Side-chain changes in a minibinder against YhcF

The target was YhcF, a GntR-family DNA-binding transcriptional regulator from Bacillota, possibly represented by just one domain: MTSDFNEGLTIYRQIALTIEDSILEGILKPEERLSSLRESAVEMEVNINTIMKAYHLLESENILIKKRGLGFFVSPDSIDIIQQKRRKVFFQQTLPNISKTMKLLGIQVDELIHSLKKEP

The starting minibinder had 94 residues: QESSSERRAFAQRMLNIFKRWLERLRRELPMSDDDRKRIRRLLKRLDLDNPREVGRKILRIFAKHVRENGGDKRTRRRMLRAKIRLALLARAVQ

A model of the two together, with the target as the first chain:
């Protein structure tokens, strides 16, 4: 079995992540209707089952809402849900990995803070 | 079964489609001459060696325009498609 970590994210997970980023960036707005599975498959040139898996993953996390007969919509709570999930991953995984790298490179916390204050 | 040559040919086709999409978007959006020039230079650098890095720089310029001008639904949908195509292109060249 090919692992996602060895080959990167599966296609449907990459699509789901991109949709989340687009919600955070304002490209997809809360309560907005997404293209149908068929429309999205044509527009993105991706197998319709792959789009379905991406949409279902986001629905299972309450980021998208399926309204019967109307399609999939961005949840009004989507931004909060995505932010809470991403914050948890950041503090539990990303930050510890950065700390390990800083130790290896001899980077002090004050150096990191100074660098972060220069970036908006 | 896909050979290495076939995967590279597929990735090149995706890159060409992506560049064509970005060029059309560059011409249609009312952005500054400086941003248009920067996108054109970045499009020349976009190849199979670093599609994620260069592609993200281009999309960041477009995203700035969308944030600053409130981007209509048509433009926002085109941005979503471009972002997804970049993600798929980056996967294809791994």
């Amino acid at each position: 079995m090919t692992s996602d970590f060895n080959e990167g994210l599966t296609i449907y997970r990459q699509i789901a992540l991109t949709i989340e980023d687009s919600i955070l960036e304002g490209i997809l707005k809360p309560e907005e209707r997404l293209s149908s599975l068929r429309e999205s498959a044509v527009e993105m040139e991706v197998n319709i089952n792959t789009i379905m898996k991406a949409y279902h993953l986001l629905e299972s996390e309450n980021i998208l809402i399926k309204k019967r007969g109307l399609g999939f919509f961005v949840s009004p709570d989507s931004i909060d849900i995505i932010q809470q999930k991403r914050r948890k991953v950041f503090f539990q995984q990303t930050l510890p990995n950065i700390s390990k790298t800083m130790k290896l490179l001899g980077i002090q916390v004050d150096e990191l803070i100074h660098s972060l204050k220069k970036e908006p | 079964q896909e050979s290495s040559s076939e995967r590279r040919a597929f990735a090149q086709r995706m890159l060409n489609i992506f560049k064509r999409w970005l060029e059309r978007l560059r011409r249609e959006l009312p952005m500054s001459d400086d941003d248009r020039k920067r996108i054109r230079r970045l499009l020349k650098r976009l190849d199979l060696d670093n599609p994620r890095e260069v592609g993200r720089k281009i999309l960041r310029i477009f995203a700035k325009h969308v944030r600053e001008n409130g981007g209509d639904k048509r433009t926002r949908r085109r941005m979503l498609r471009a972002k997804i195509r970049l993600a798929l292109l980056a996967r294809a060249v791994q």

The site combined nonpolar target side chains, including I15, I27, L28 and M44, with the glutamates E25, E32, E43 and E45. The starting binder laid its fourth helix across this surface, presenting a mix of hydrophobic and basic residues. All the structures and binding changes described here were predicted by computation, and none was observed experimentally.

The first design changed R to W at position 76 of the binder, and predicted binding was far weaker. On the fourth helix, this arginine had hydrogen-bonded to the backbone of target I27, rested against target I27 and K29, and formed a salt bridge with target E32. Tryptophan cannot reproduce that charged, flexible reach, which may be why the variant could not be placed reliably.

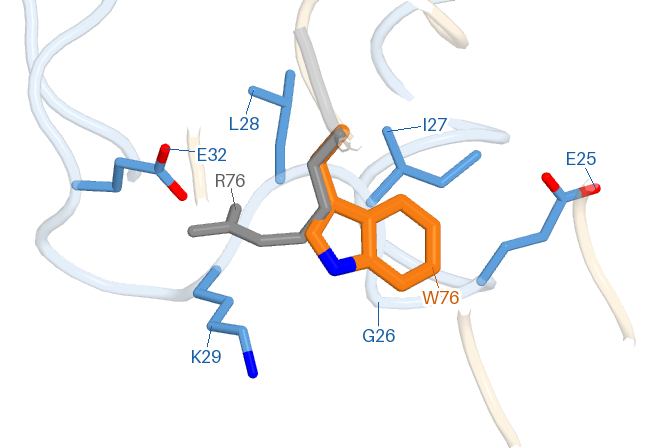
R to W at position 76, overlaid on the earlier pose, with the old side chain gray, the new one orange and target residues including I27, K29 and E32 blue. Only one of the repeated predictions is pictured each time, with dashes for its possible hydrogen bonds; the discussion ignores those that don't recur across predictions.

Next door, R to W at position 77 reduced predicted binding. The arginine had only grazed target S35, whereas the tryptophan lay against target L28, L34 and S35. The added contact did not explain the loss, and the starting design remained the running best.

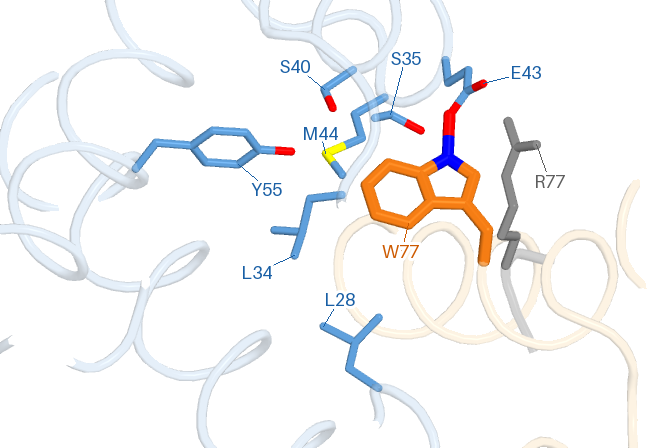
R to W at position 77, with target L28, L34 and S35.

With R to F at position 67, predicted binding was improved. This third-helix arginine had made no lasting contact with the target, but the phenylalanine settled against target G26 and I27, plausibly extending the nonpolar cover over that loop. Binder R77 also gained contact with target L28, and binder R81 a salt bridge to target E43. This design became the running best.

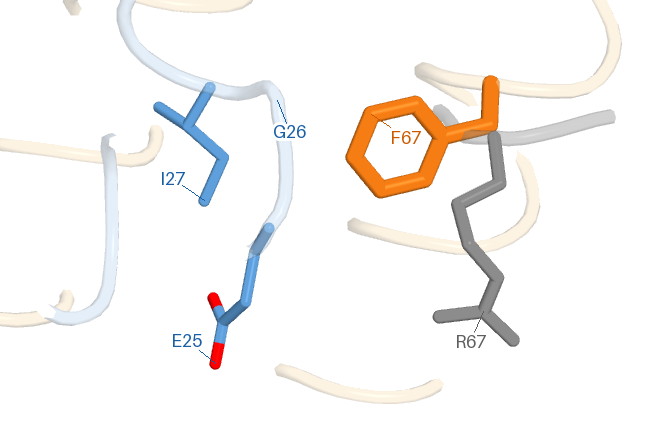
R to F at position 67, with target E25, G26 and I27.

Built on that background, a design with A to Q at position 87 was expected to be a weaker binder. The fourth-helix alanine had touched target Q14, and glutamine kept the contact while adding a hydrogen bond to it. Perhaps that bond did not repay the cost of confining a longer polar side chain and removing its water.

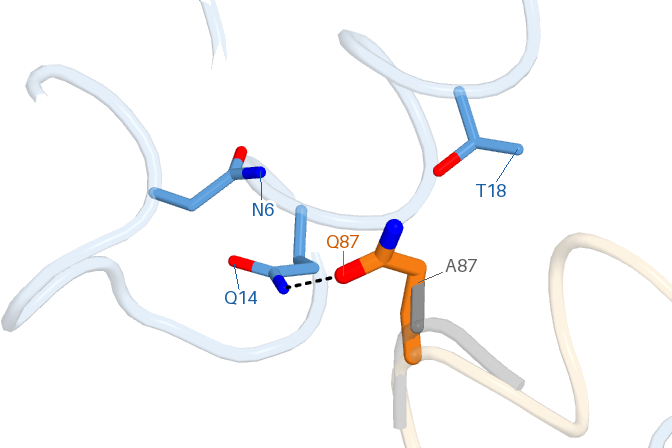
A to Q at position 87, with target N6, Q14 and T18.

Changing F to Q at position 67 weakened predicted binding. Glutamine hydrogen-bonded to the backbone of target E25, and binder K73 came against target E32, but the ring's contact with target G26 and I27 disappeared. Since phenylalanine outdid both arginine and glutamine, nonpolar packing seemed the useful feature here, and F67 stayed.

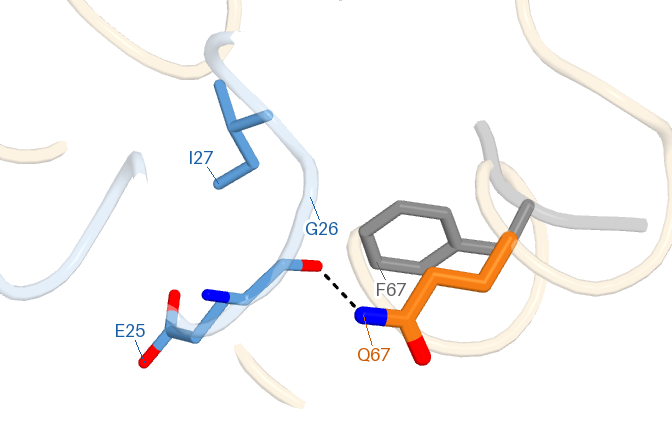
F to Q at position 67, with target E25, G26 and I27.

Predicted binding was essentially unchanged by R to K at position 81. Lysine still leaned from the fourth helix onto target E43, although it lacked the arginine's salt bridge to that residue. A nearby positive charge may have sufficed, or the bridge may have contributed little. The running best kept arginine.

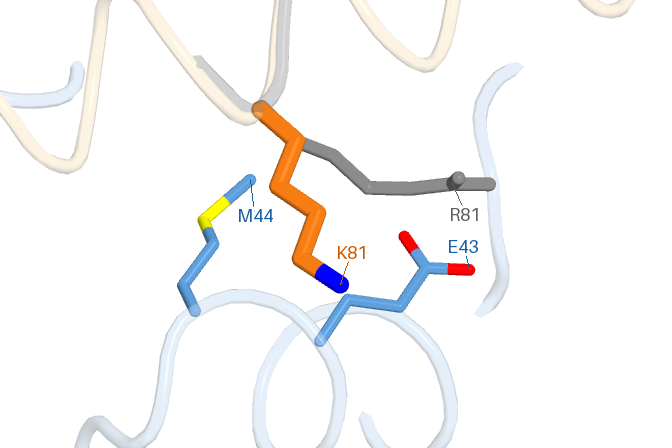
R to K at position 81, with target E43 and M44.

The substitution of L to E at position 80 greatly reduced predicted binding. Leucine had sat against target L28, in the middle of the binding helix. The variant adopted a different pose, with the glutamate touching target I27 and lying near the similarly charged target E32. Lost hydrophobic contact and charge repulsion probably both contributed.

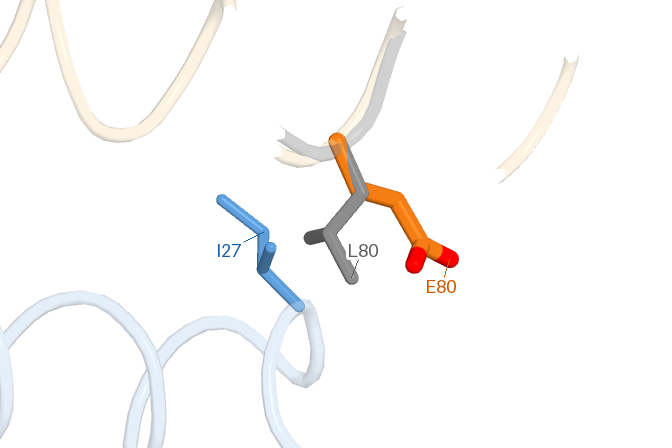
L to E at position 80, with target I27 and the old binder overlaid on the new pose.

One helical turn along, I to L at position 84 left predicted binding about the same. Both isomers nestled against target I15, T18 and M44, and binder R81 picked up contact with target M44. This largely nonpolar patch appeared to accept either branching pattern. Isoleucine was retained.

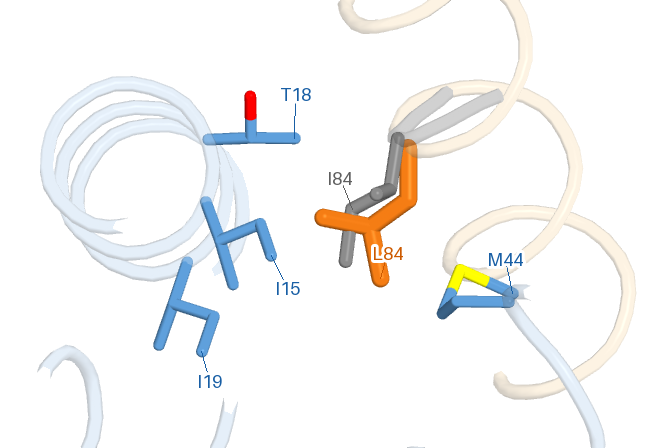
I to L at position 84, with target I15, T18, I19 and M44.

A design carrying K to F at position 83 was expected to be a much weaker binder. The fourth-helix lysine had stretched along target T18 and I27 and paired its charge with target E25. No dependable pose emerged with phenylalanine, suggesting that a rigid, neutral ring was a poor substitute for a slender chain with a positive tip.

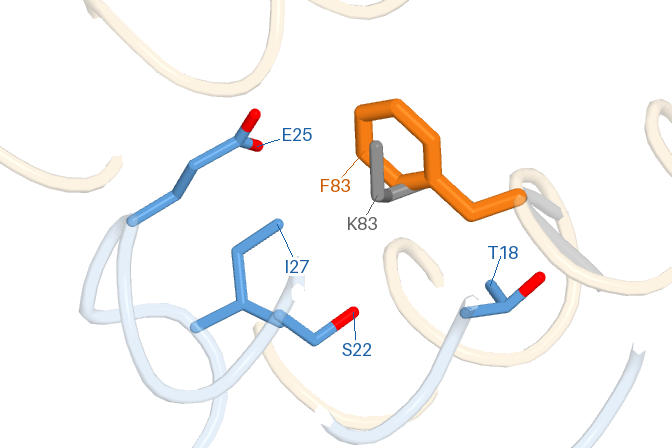
K to F at position 83, with target T18, S22, E25 and I27.

Substituting R to M at position 85 made no appreciable difference to predicted binding. The salt bridge from this fourth-helix position to target E45 gave way to a glancing contact with target E43 and M44. Binder I17 gained contact with target E45, while binder R77 lost its contact with target L28 and binder K83 its contact with target T18. Gains and losses may have cancelled, and the substitution was not kept.

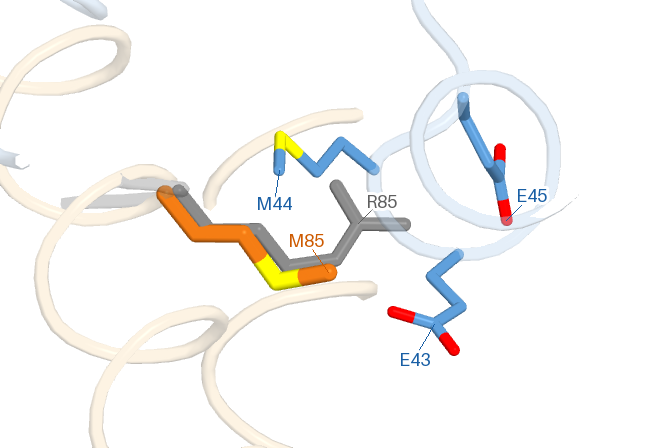
R to M at position 85, with target E43, M44 and E45.

Near the end of the fourth helix, R to K at position 91 left predicted binding roughly level. Arginine had rested on target T10 and I11. Lysine instead lay against target L9, T10 and Q14 and hydrogen-bonded to the L9 backbone, apparently an even trade. The running best was unaltered.

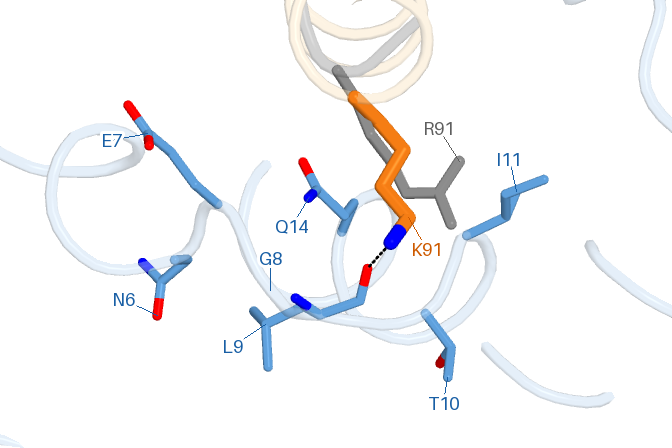
R to K at position 91, with target L9, T10, I11 and Q14.

With R to N at position 91, predicted binding was also about unchanged. The shorter, neutral asparagine touched target Q14 in place of T10 and I11, and binder L88 met target I15. The similar showing of all three side chains suggested that neither length nor charge mattered much here. Arginine stayed.

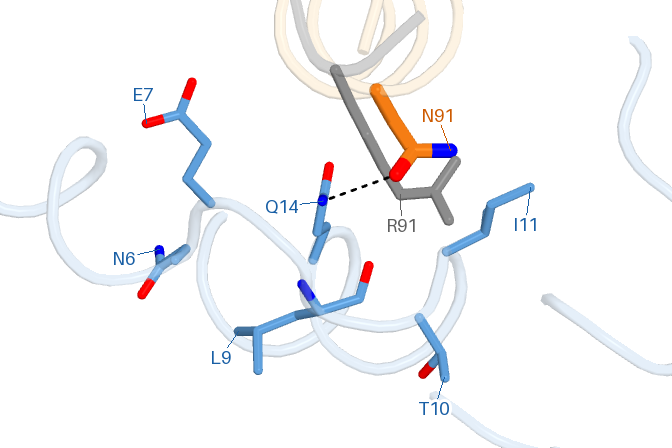
R to N at position 91, with target T10, I11 and Q14.

Changing M to D at position 79 made predicted binding far weaker. Methionine had reached from the fourth helix to target I27, and the aspartate variant had no trustworthy placement. A short carboxylate would cover that isoleucine poorly and be costly to shield from water, which was a likely cause.

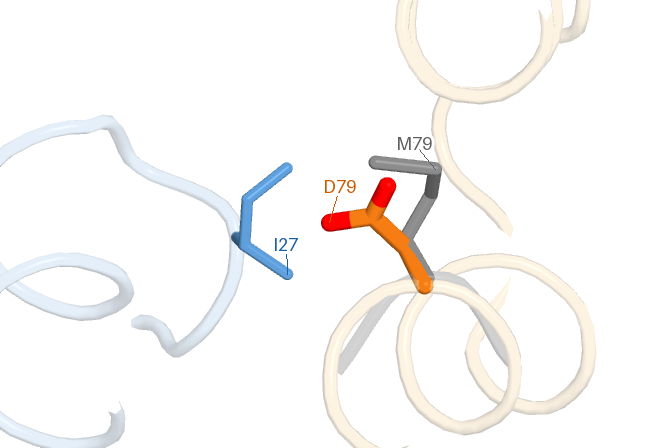
M to D at position 79, with target I27.

For R to I at position 76, predicted binding was sharply reduced, and the pose was uncertain. Isoleucine's side chain could offer neither the hydrogen bond to the target I27 backbone nor the salt bridge to target E32. Together with the tryptophan result, this implied that hydrophobic bulk could not replace arginine's polar interactions, even though it removed a positive charge from beside target K29.

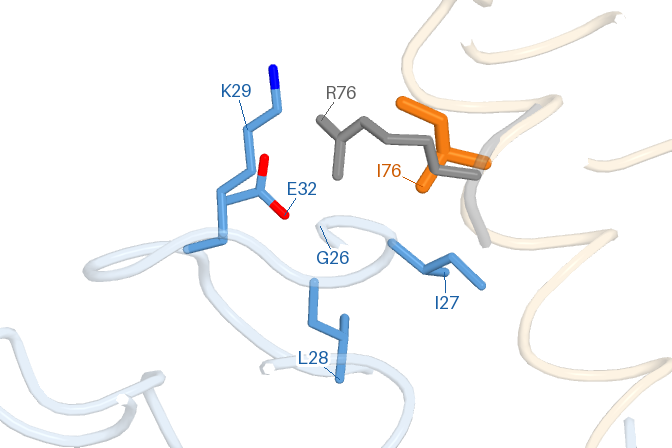
R to I at position 76, overlaid on the earlier pose, with target I27, K29 and E32.

The design with R to I at position 85 was expected to be a stronger binder. Isoleucine gave up the salt bridge to target E45 and sat against target M44. The binder's first helix now engaged that glutamate: R13 hydrogen-bonded to its backbone, I17 lay against it and R20 formed a salt bridge. Binder R77 lost contact with target L28. Because methionine had brought no gain, simply removing arginine seemed insufficient, and the branched side chain may have fitted target M44 better while favoring the first-helix contacts. This became the running best.

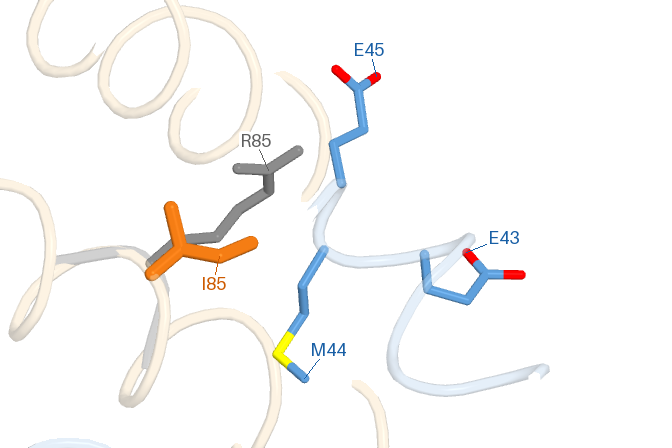
R to I at position 85, with target E43, M44 and E45.

On this new background, I to L at position 84 produced no real change in predicted binding. Leucine again preserved the contacts with target I15, T18 and M44. Binder L88 gained contact with target M44, while binder R13 lost its hydrogen bond to the target E45 backbone. The substitution was not carried forward.

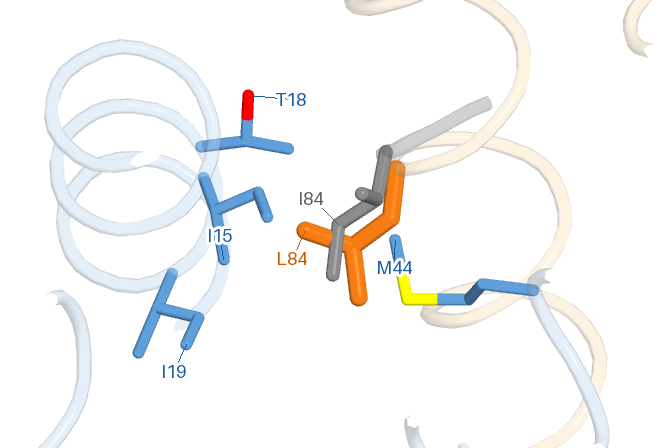
I to L at position 84, with target I15, T18, I19 and M44.

The best design overall combined R to F at position 67 with R to I at position 85, and its predicted binding was far stronger than that of the start, with a confidently modelled interface. Its sequence was: QESSSERRAFAQRMLNIFKRWLERLRRELPMSDDDRKRIRRLLKRLDLDNPREVGRKILRIFAKHVFENGGDKRTRRRMLRAKIILALLARAVQ

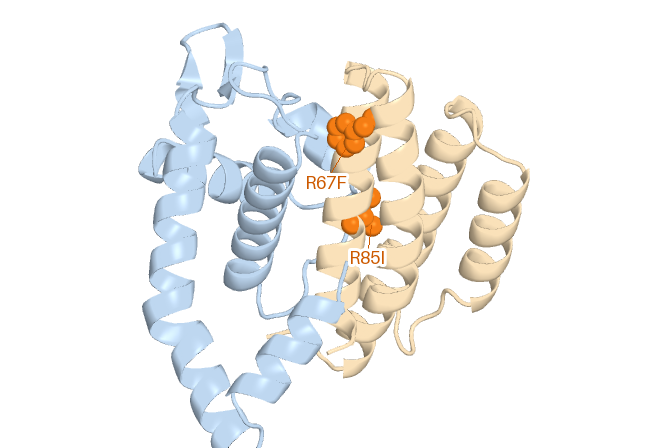
The whole final complex, with the target pale blue, the binder pale orange and the side chains that differ from the start shown as orange spheres.

Taken together, the predictions favored a binding helix with a nonpolar center and basic side chains reaching the target's glutamates. Binder M79 and L80 covered target I27 and L28, and either isoleucine or leucine at position 84 suited target I15, T18 and M44. Arginine was preferred at position 76, for target E32 and the I27 backbone, and lysine at position 83, for target E25. The interface was predicted to benefit from an aromatic ring at position 67 over target G26 and I27, and from isoleucine at position 85 against target M44, with the first helix attending to target E45. Binder position 81 accepted either arginine or lysine, and position 91 tolerated both substitutions tried. The predictions argued most strongly against acidic residues at binder positions 79 and 80 and against hydrophobic replacements at 76 and 83. They also disfavored tryptophan at 77 and glutamine at 67 or 87, where new contacts or hydrogen bonds came with weaker predicted binding.